Nanobody design against a Deinococcus DUF3006 domain-containing protein

Target sequence: MADRFVIERFEEDLVVIEWHDRSLDLPRVWLPQAAQEGDHLKVIAKDGHVTFEIDAAATQQALQANQQALNALNAKDDGGDLDL

Starting nanobody, numbered sequentially like the target: QVQLVESGGGLVQPGGSLRLSCAASGSTSKFNAMGWYRQAPGKQRELVAHIILGIITDYADSVKGRFTISRDNAKNTVYLQMNSLKPEDTAVYYCNEADLEGEDDGTVAFGPDGSWGQGTQVTVSS

Modelled complex:
Amino acid sequence: MADRFVIERFEEDLVVIEWHDRSLDLPRVWLPQAAQEGDHLKVIAKDGHVTFEIDAAATQQALQANQQALNALNAKDDGGDLDL
Amino acid sequence: QVQLVESGGGLVQPGGSLRLSCAASGSTSKFNAMGWYRQAPGKQRELVAHIILGIITDYADSVKGRFTISRDNAKNTVYLQMNSLKPEDTAVYYCNEADLEGEDDGTVAFGPDGSWGQGTQVTVSS
Repeated sequence: MADRFVIERFEEDLVVIEWHDRSLDLPRVWLPQAAQEGDHLKVIAKDGHVTFEIDAAATQQALQANQQALNALNAKDDGGDLDL
Repeated sequence: QVQLVESGGGLVQPGGSLRLSCAASGSTSKFNAMGWYRQAPGKQRELVAHIILGIITDYADSVKGRFTISRDNAKNTVYLQMNSLKPEDTAVYYCNEADLEGEDDGTVAFGPDGSWGQGTQVTVSS
């Protein structure tokens, strides 16, 4: 049962993670070195171990959703009514 | 170190419910897991459920759908709600707290210096 976590920001030795409306601090060294602000993480627990992985699909979906929202705002700023 | 005190065990009929509590005294580690293990007579202690970093839950297959682990951060207490109890759930239930530690391979493991409660007996019998 893995929940999604989103990296909000890095603070020295810690990473601030958003989960729902809560904030969680994790040691930076627990995450893949490639992890970046805005990445979605999977958390997997089994056999006495926990793994944090970048969820590339969820990360891309969030980036695409953000771009679509920005495009919609720009379309309205052109003075057009798109029947939204 | 944390001290752990379990409560809520008892005798219950098959199909019944119990709620176990594990009160932690003092501060828990910021990066820890708390959970429940059980040991039936003549058997090895086995994992029942973990709650990791206070939010991520993991269950043994034998209890999925019947047991729920939760945490009340304000009371520093972890609960195990046990529904649809079966005779094979009869065991001493132990609360556990363990720190999480990073490993060289990029994984995080439960540390060896965990704390254990005294145990609370759960007996499921008609």

All structures and binding effects described here come from computational prediction, and none has been measured.

1. What follows from mutating the nanobody's Gly102 to Ser and Phe110 to His, both in CDR3? Result: Predicted binding is unchanged. Ser102 hydrogen-bonds to the target's Trp30, which glycine only grazed, while His110 loses most of the phenylalanine's contact with the target's Gly48. The effects may cancel, or both may be small. The starting design stays.

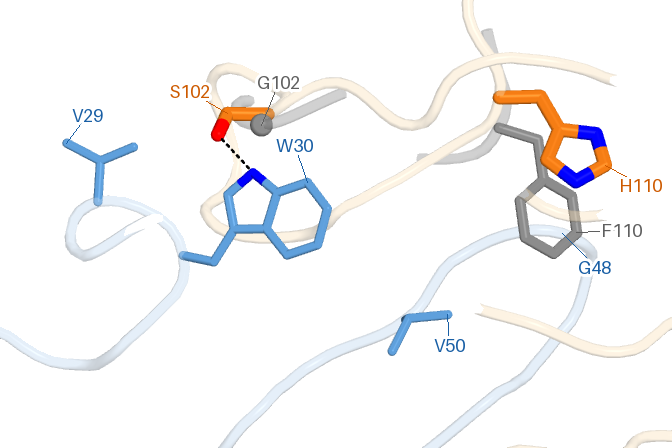
Gly102 to Ser and Phe110 to His near the target's Val29, Trp30 and Gly48, with old side chains gray, new ones orange and target residues blue. Each close-up shows one of several predicted models, with close polar atoms joined by dashes; the text follows the consensus of the predictions, so the two can differ.

2. How does a design with Phe31 to Tyr in CDR1 and Ala109 to Gly in CDR3 compare? Result: The pair is predicted to be harmless but is not kept. Tyr31 lies against the target's Asp25, Leu26, Pro27 and Trp30, as phenylalanine did, and adds a hydrogen bond to the Asp25 backbone. Lacking alanine's methyl group, Gly109 only brushes the target's Gly48 and His49.

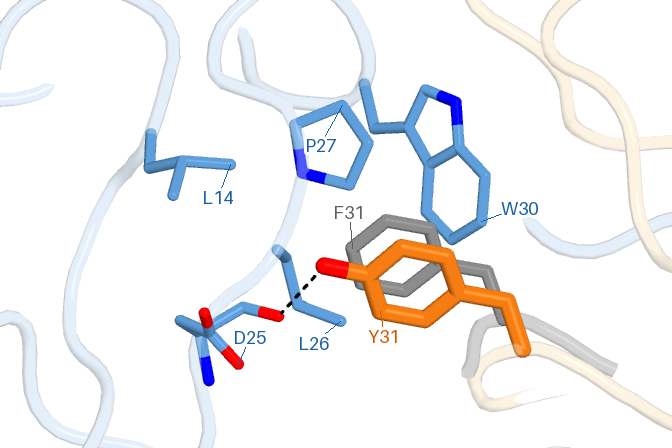
Phe31 to Tyr beside the target's Asp25, Leu26, Pro27 and Trp30.

3. What about Phe31 to Trp in CDR1 with Leu53 to Met in CDR2? Result: Predicted affinity holds level, and neither mutation is retained. The larger Trp31 keeps phenylalanine's contacts, reaches the target's Leu14 and hydrogen-bonds to its Asp25 backbone. Met53 still touches the target's Leu26 and extends to its Phe52. Covering more surface brings no evident benefit here.

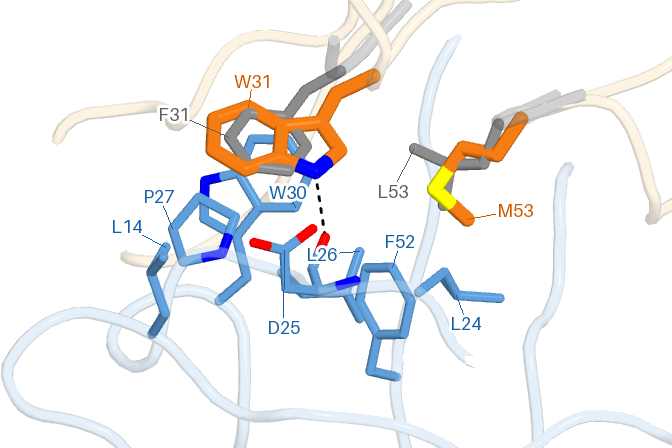
Phe31 to Trp and Leu53 to Met among the target's Leu14, Leu26, Trp30 and Phe52.

4. What does Phe31 to Tyr do alone? Result: It is predicted to be tolerated, without displacing the starting design. This time the ring rests only on the target's Pro27 and Trp30, and the hydrogen bond seen in design 2 is absent, suggesting that this bond is not dependable.

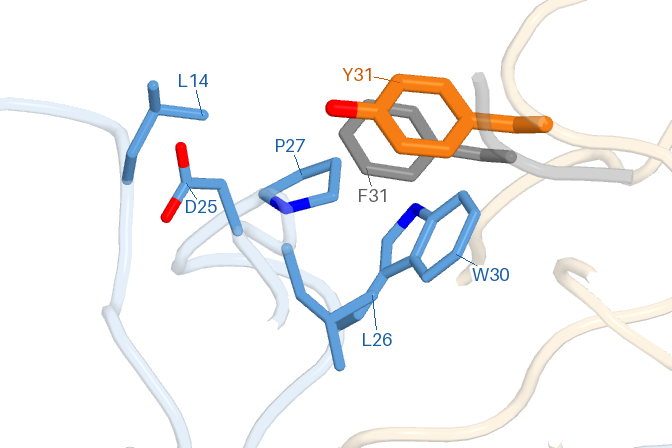
Phe31 to Tyr near the target's Asp25, Pro27 and Trp30.

5. What is the effect of Gly54 to Ser in CDR2 with Gly102 to Val in CDR3? Result: Predicted binding is unchanged, and both are dropped. Position 54 makes no lasting contact either way. Val102 settles against the target's Val29 and Trp30, and the nanobody's Ile56 reaches the target's Phe52, but the added hydrophobic contact yields no net gain.

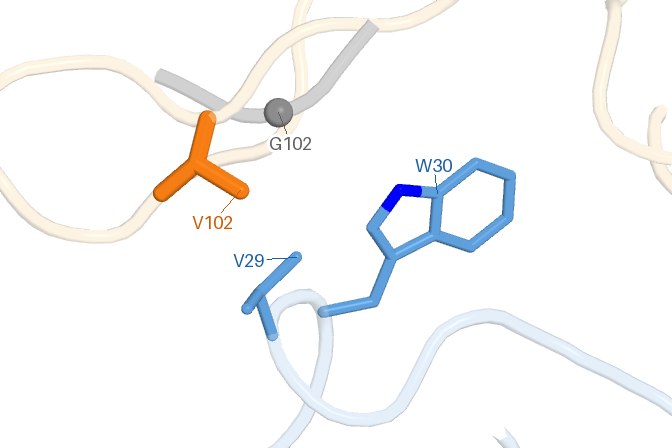
Gly102 to Val next to the target's Val29 and Trp30.

6. How does Ala109 to Gly fare by itself? Result: The mutation is predicted to be harmless and is not adopted. Alanine's contact with the target's His49 gives way to a faint touch on Gly48 and His49, so the methyl group appears dispensable in this design.

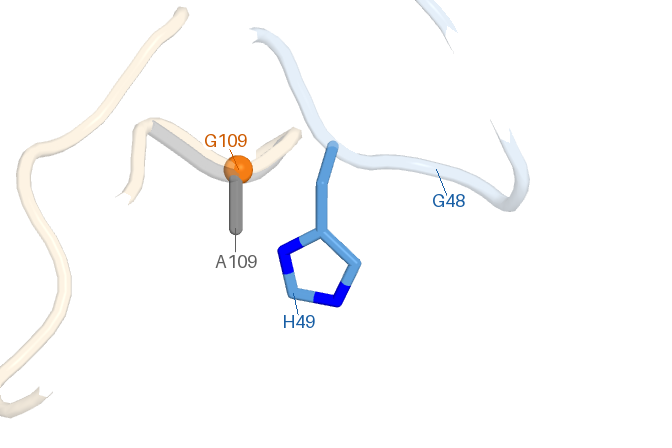
Ala109 to Gly by the target's Gly48 and His49.

7. What happens with Val108 to Trp in CDR3? Result: Predicted affinity neither rises nor falls, so valine stays. Tryptophan keeps contact with the target's Trp30 and Phe52 and trades side-chain contact with Val50 for Val29, while the backbone hydrogen bond to Val50 survives. The nanobody's Asp58 engages the target's Lys46, Asp47 and Gly48, but its Phe110 leaves Gly48. The site apparently has room for bulk.

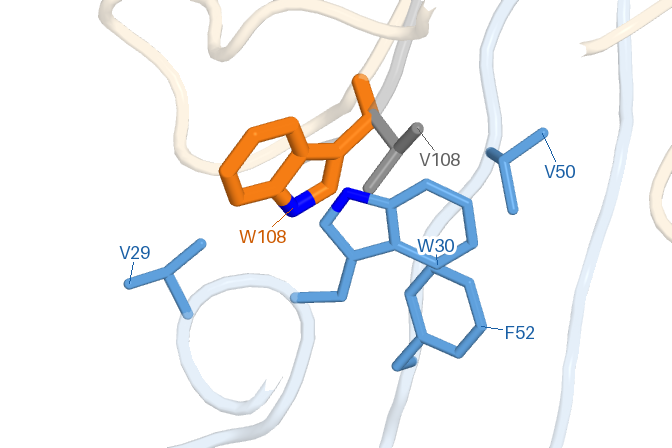
Val108 to Trp among the target's Val29, Trp30, Val50 and Phe52.

8. How does Phe31 to Tyr fare alongside Phe110 to Ile? Result: Predicted binding is improved, making this the best design so far. Tyr31 keeps phenylalanine's contacts and hydrogen-bonds to the target's Asp25 backbone. Ile110 stays against the target's Gly48 and adds a backbone-to-backbone hydrogen bond there, possibly because β-branched residues favor an extended chain. Tyrosine alone was neutral, which points toward isoleucine or the combination, but isoleucine is untested alone.

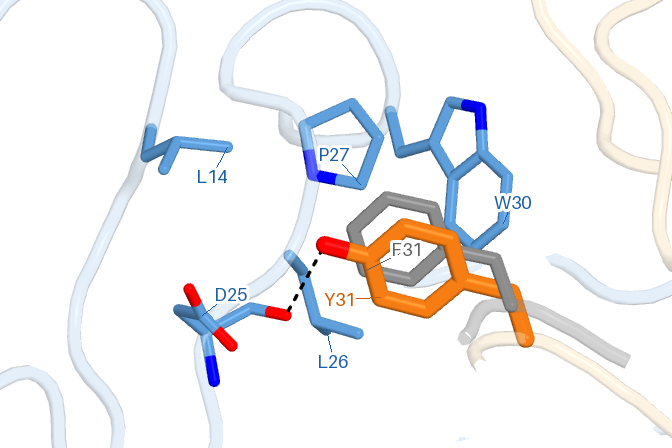
Phe31 to Tyr alongside the target's Asp25, Leu26, Pro27 and Trp30.

9. What does Asp105 to Glu in CDR3 do to the best design so far? Result: Predicted affinity rises, and the mutation is carried forward. Neither acid holds a steady contact in this comparison. Nearby, however, the nanobody's Gly106 gains a backbone hydrogen bond with the target's Phe52, and Thr107 and Ala109 settle against the target's His49. The longer side chain may act indirectly, letting the loop lie along the target's strand.

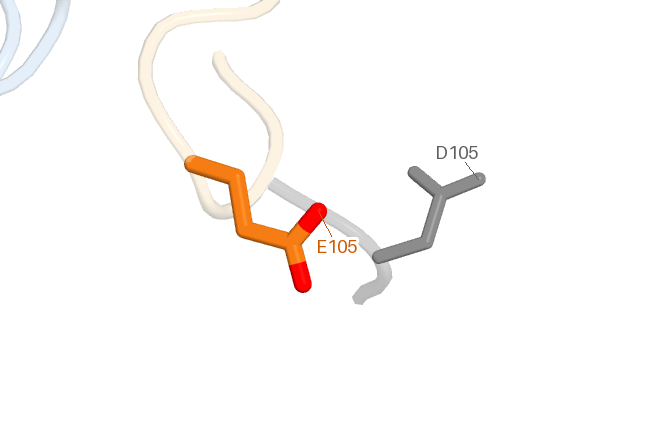
Asp105 to Glu, with the old binder laid onto the new pose and no target residue close enough to draw.

10. What comes of Gly102 to Pro in CDR3? Result: Proline is predicted to be advantageous and joins the best design so far. It only skims the target's Val29 and Trp30, much as glycine skimmed Trp30, while the nanobody's Leu53 shifts from the target's Leu26 to Trp30. Serine and valine made firmer contacts here in earlier pairs without a gain, so loop stiffening is a plausible explanation.

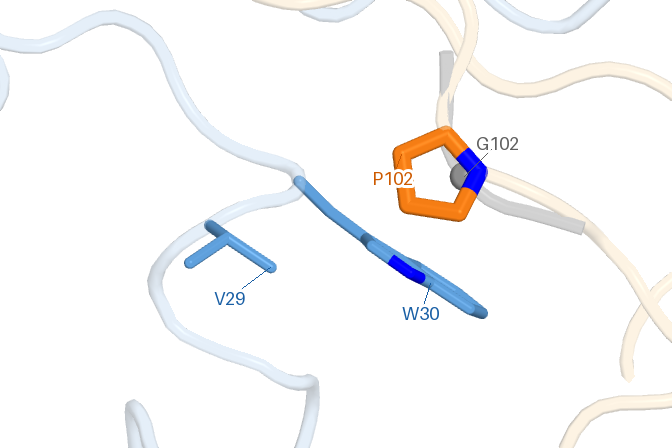
Gly102 to Pro near the target's Val29 and Trp30.

11. How do Tyr31 to Phe and Ile110 to Thr compare? Result: Predicted binding is unchanged, and neither is kept. Phe31 stays on the target's Pro27 and Trp30 without the hydrogen bond to Asp25. Thr110 loses the backbone bond to the target's Gly48, although the nanobody's Asp58 now bonds to that residue. Neither lost bond seems essential at this stage.

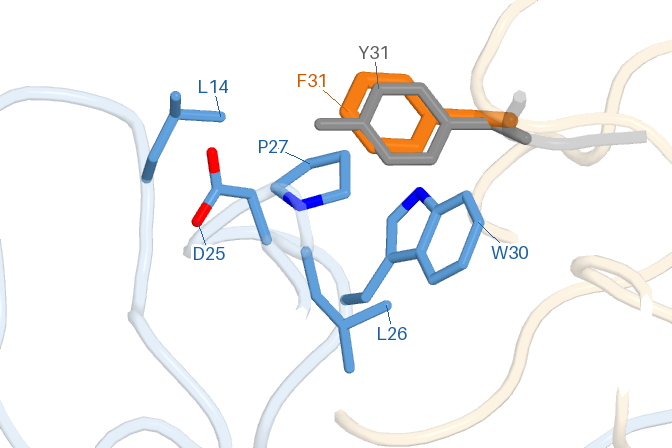
Tyr31 to Phe beside the target's Asp25, Pro27 and Trp30.

12. What is the effect of Tyr31 to Ala in CDR1? Result: Alanine is predicted to be tolerated, though tyrosine stays. The ring's contacts with the target's Leu26, Pro27 and Trp30 vanish, along with the bond to Asp25. The nanobody's Asn32 moves against the target's Trp30 and its Leu53 returns to Leu26, perhaps compensating.

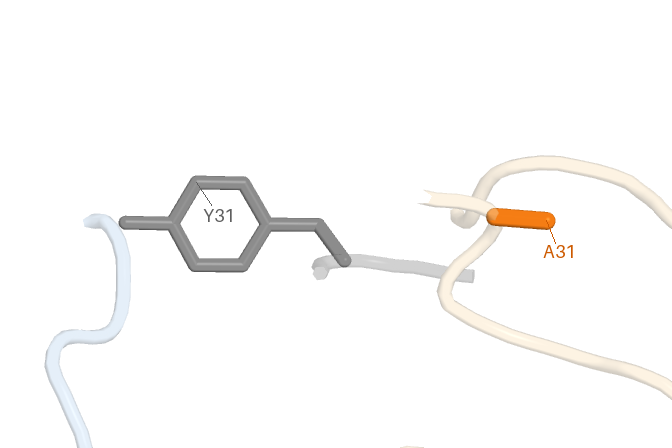
Tyr31 to Ala, with the old binder overlaid on the new pose and no target residue near enough to show.

13. What about Tyr31 to Lys with Val108 to Thr? Result: The pair is predicted to impair binding and is discarded. Lys31 has no lasting contact. Thr108 keeps the target's Trp30 and the backbone bond to Val50, but swaps side-chain packing on Val50 for another hydrogen bond. Since alanine at 31 also lost the ring's contacts, the cost may come from lysine's charge or threonine's polarity near hydrophobic surface. Neither is isolated.

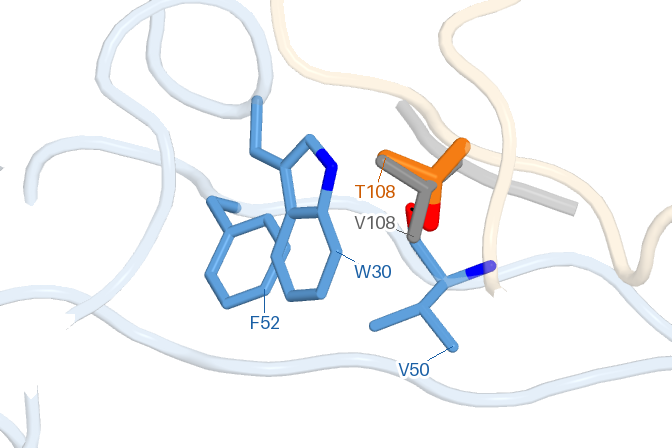
Val108 to Thr by the target's Trp30, Val50 and Phe52.

14. How does Gly106 to Pro in CDR3 fare? Result: Predicted affinity falls, so glycine remains. Proline keeps the backbone bond with the target's Phe52 and adds contact with its Leu31 and Pro32. However, the nanobody's Glu105, which by now rests on the target's Gln33, loses that contact, and Val108 loses packing on the target's Val50. The rigid ring may distort a stretch that needs glycine's freedom.

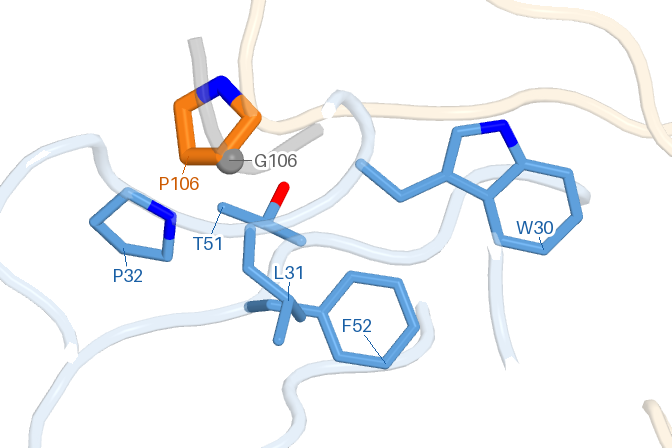
Gly106 to Pro near the target's Leu31, Pro32 and Phe52.

15. What follows from Ile55 to Ser in CDR2 and Thr107 to Asp in CDR3? Result: Together they are predicted to be damaging, and both are dropped. The small, polar Ser55 keeps the target's Trp19 but loses its Phe5. Asp107 hydrogen-bonds to the target's His49, giving up threonine's packing there and its bond to Thr51, and the nanobody's Glu103 loses its own bond to His49. Either mutation could be responsible.

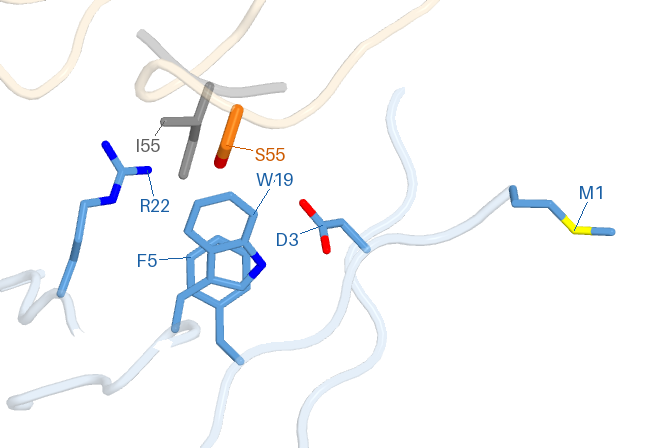
Ile55 to Ser next to the target's Phe5 and Trp19.

16. What does Tyr31 to Gln do? Result: Predicted binding is unchanged, and tyrosine is retained. Glutamine holds none of the ring's contacts with the target's Asp25, Leu26, Pro27 or Trp30, and no replacements appear. Together with the alanine result, this suggests that the ring contributes little at this stage.

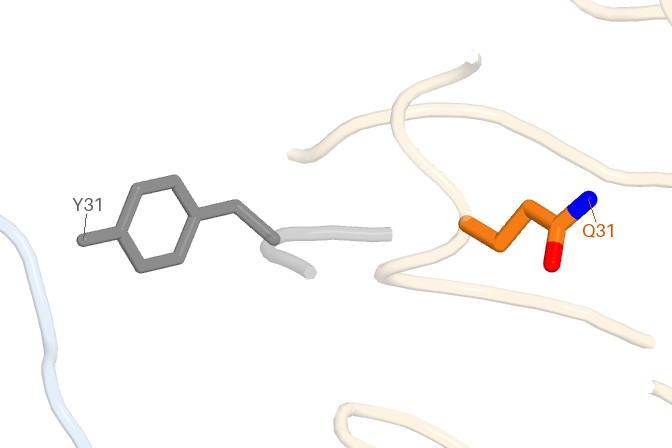
Tyr31 to Gln, with the old binder laid onto the new pose and no target residue within drawing range.

17. How does a design with Thr57 to Leu in CDR2 and Glu103 to Val in CDR3 compare? Result: The pair is predicted to improve binding and gives the new best design so far. Leu57 grazes the target's Ala45, where threonine had no contact, and Val103 gives up glutamate's hydrogen bond to the target's His49. The nanobody's Asp58 gains a bond to the target's Gly48 backbone, while Val108 loses packing on Val50. These contacts do not clearly explain the gain, and neither mutation is tested alone.

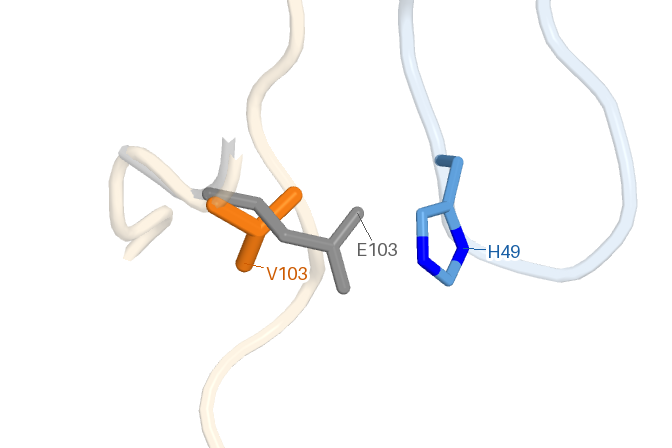
Glu103 to Val beside the target's His49.

18. What happens with Glu105 to Ser and Ile110 to His, both in CDR3? Result: Predicted binding is reduced, and neither is kept. Glu105 lay against the target's Pro32 and Gln33 and hydrogen-bonded to the Gln33 backbone, whereas the shorter serine scarcely reaches them. His110 loses the backbone bond to the target's Gly48, and the nanobody's Asp61 loses its salt bridge to the target's Lys46. Losing the Gly48 bond was tolerated in design 11, which casts suspicion on serine without isolating it.

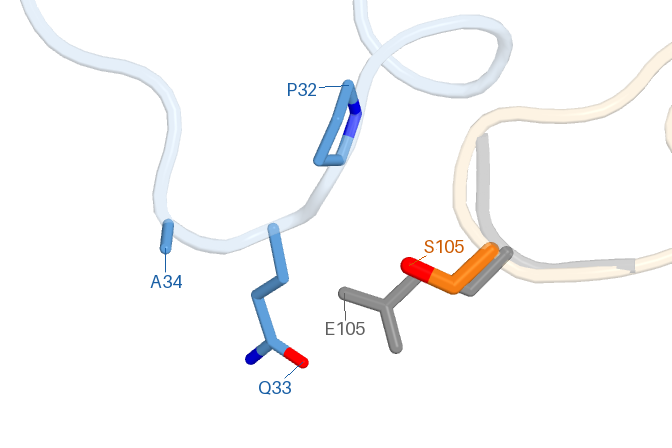
Glu105 to Ser near the target's Pro32, Gln33 and Ala34.

The best overall is design 17, which carries Phe31 to Tyr, Thr57 to Leu, Gly102 to Pro, Glu103 to Val, Asp105 to Glu and Phe110 to Ile. Its predicted binding is far better than the starting design's, with moderate confidence in the modelled interface.

Final sequence: QVQLVESGGGLVQPGGSLRLSCAASGSTSKYNAMGWYRQAPGKQRELVAHIILGIILDYADSVKGRFTISRDNAKNTVYLQMNSLKPEDTAVYYCNEADLEPVDEGTVAIGPDGSWGQGTQVTVSS

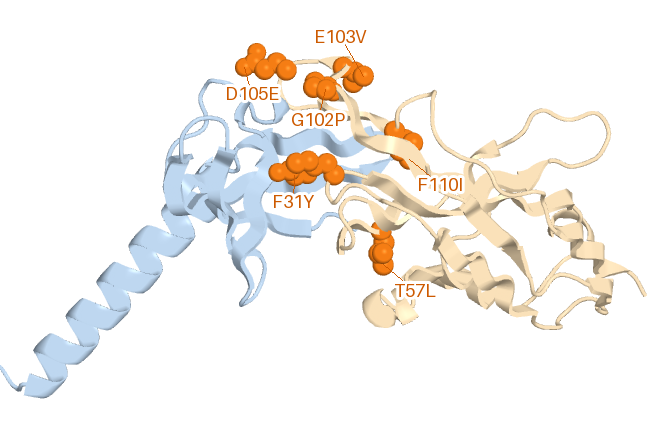
The final complex, with the target pale blue, the binder pale orange and side chains that differ from the start as orange spheres.

The predictions favor a CDR3 that runs along the target's Gly48 to Phe52 stretch, making backbone hydrogen bonds from Gly106, Val108 and Ile110, with Thr107 contacting the target's His49 and Thr51. They prefer proline at binder position 102, glycine at 106 and a long glutamate at 105, which ends up against the target's Pro32 and Gln33. Leu57 and Val103 are favored as a pair.

Hydrophobic side chains cover much of the remaining interface: the binder's Leu53, Leu100, Pro102 and Val108 meet the target's Trp30, while Ile52, Ile55 and Ile56 together cover its Phe5, Trp19, Val43 and Val50. Salt bridges join the binder's Lys30 and Asp61 to the target's Asp25 and Lys46, respectively, though neither binder position was mutated. Position 31 accepts aromatic residues, alanine or glutamine.

The predictions argue against proline at 106 and against three pairs whose members were not separated: Lys31 with Thr108, Ser55 with Asp107, and Ser105 with His110. Extra bulk at 31 or 108 brings no predicted gain, and the modelled fit of CDR3 appears to matter more.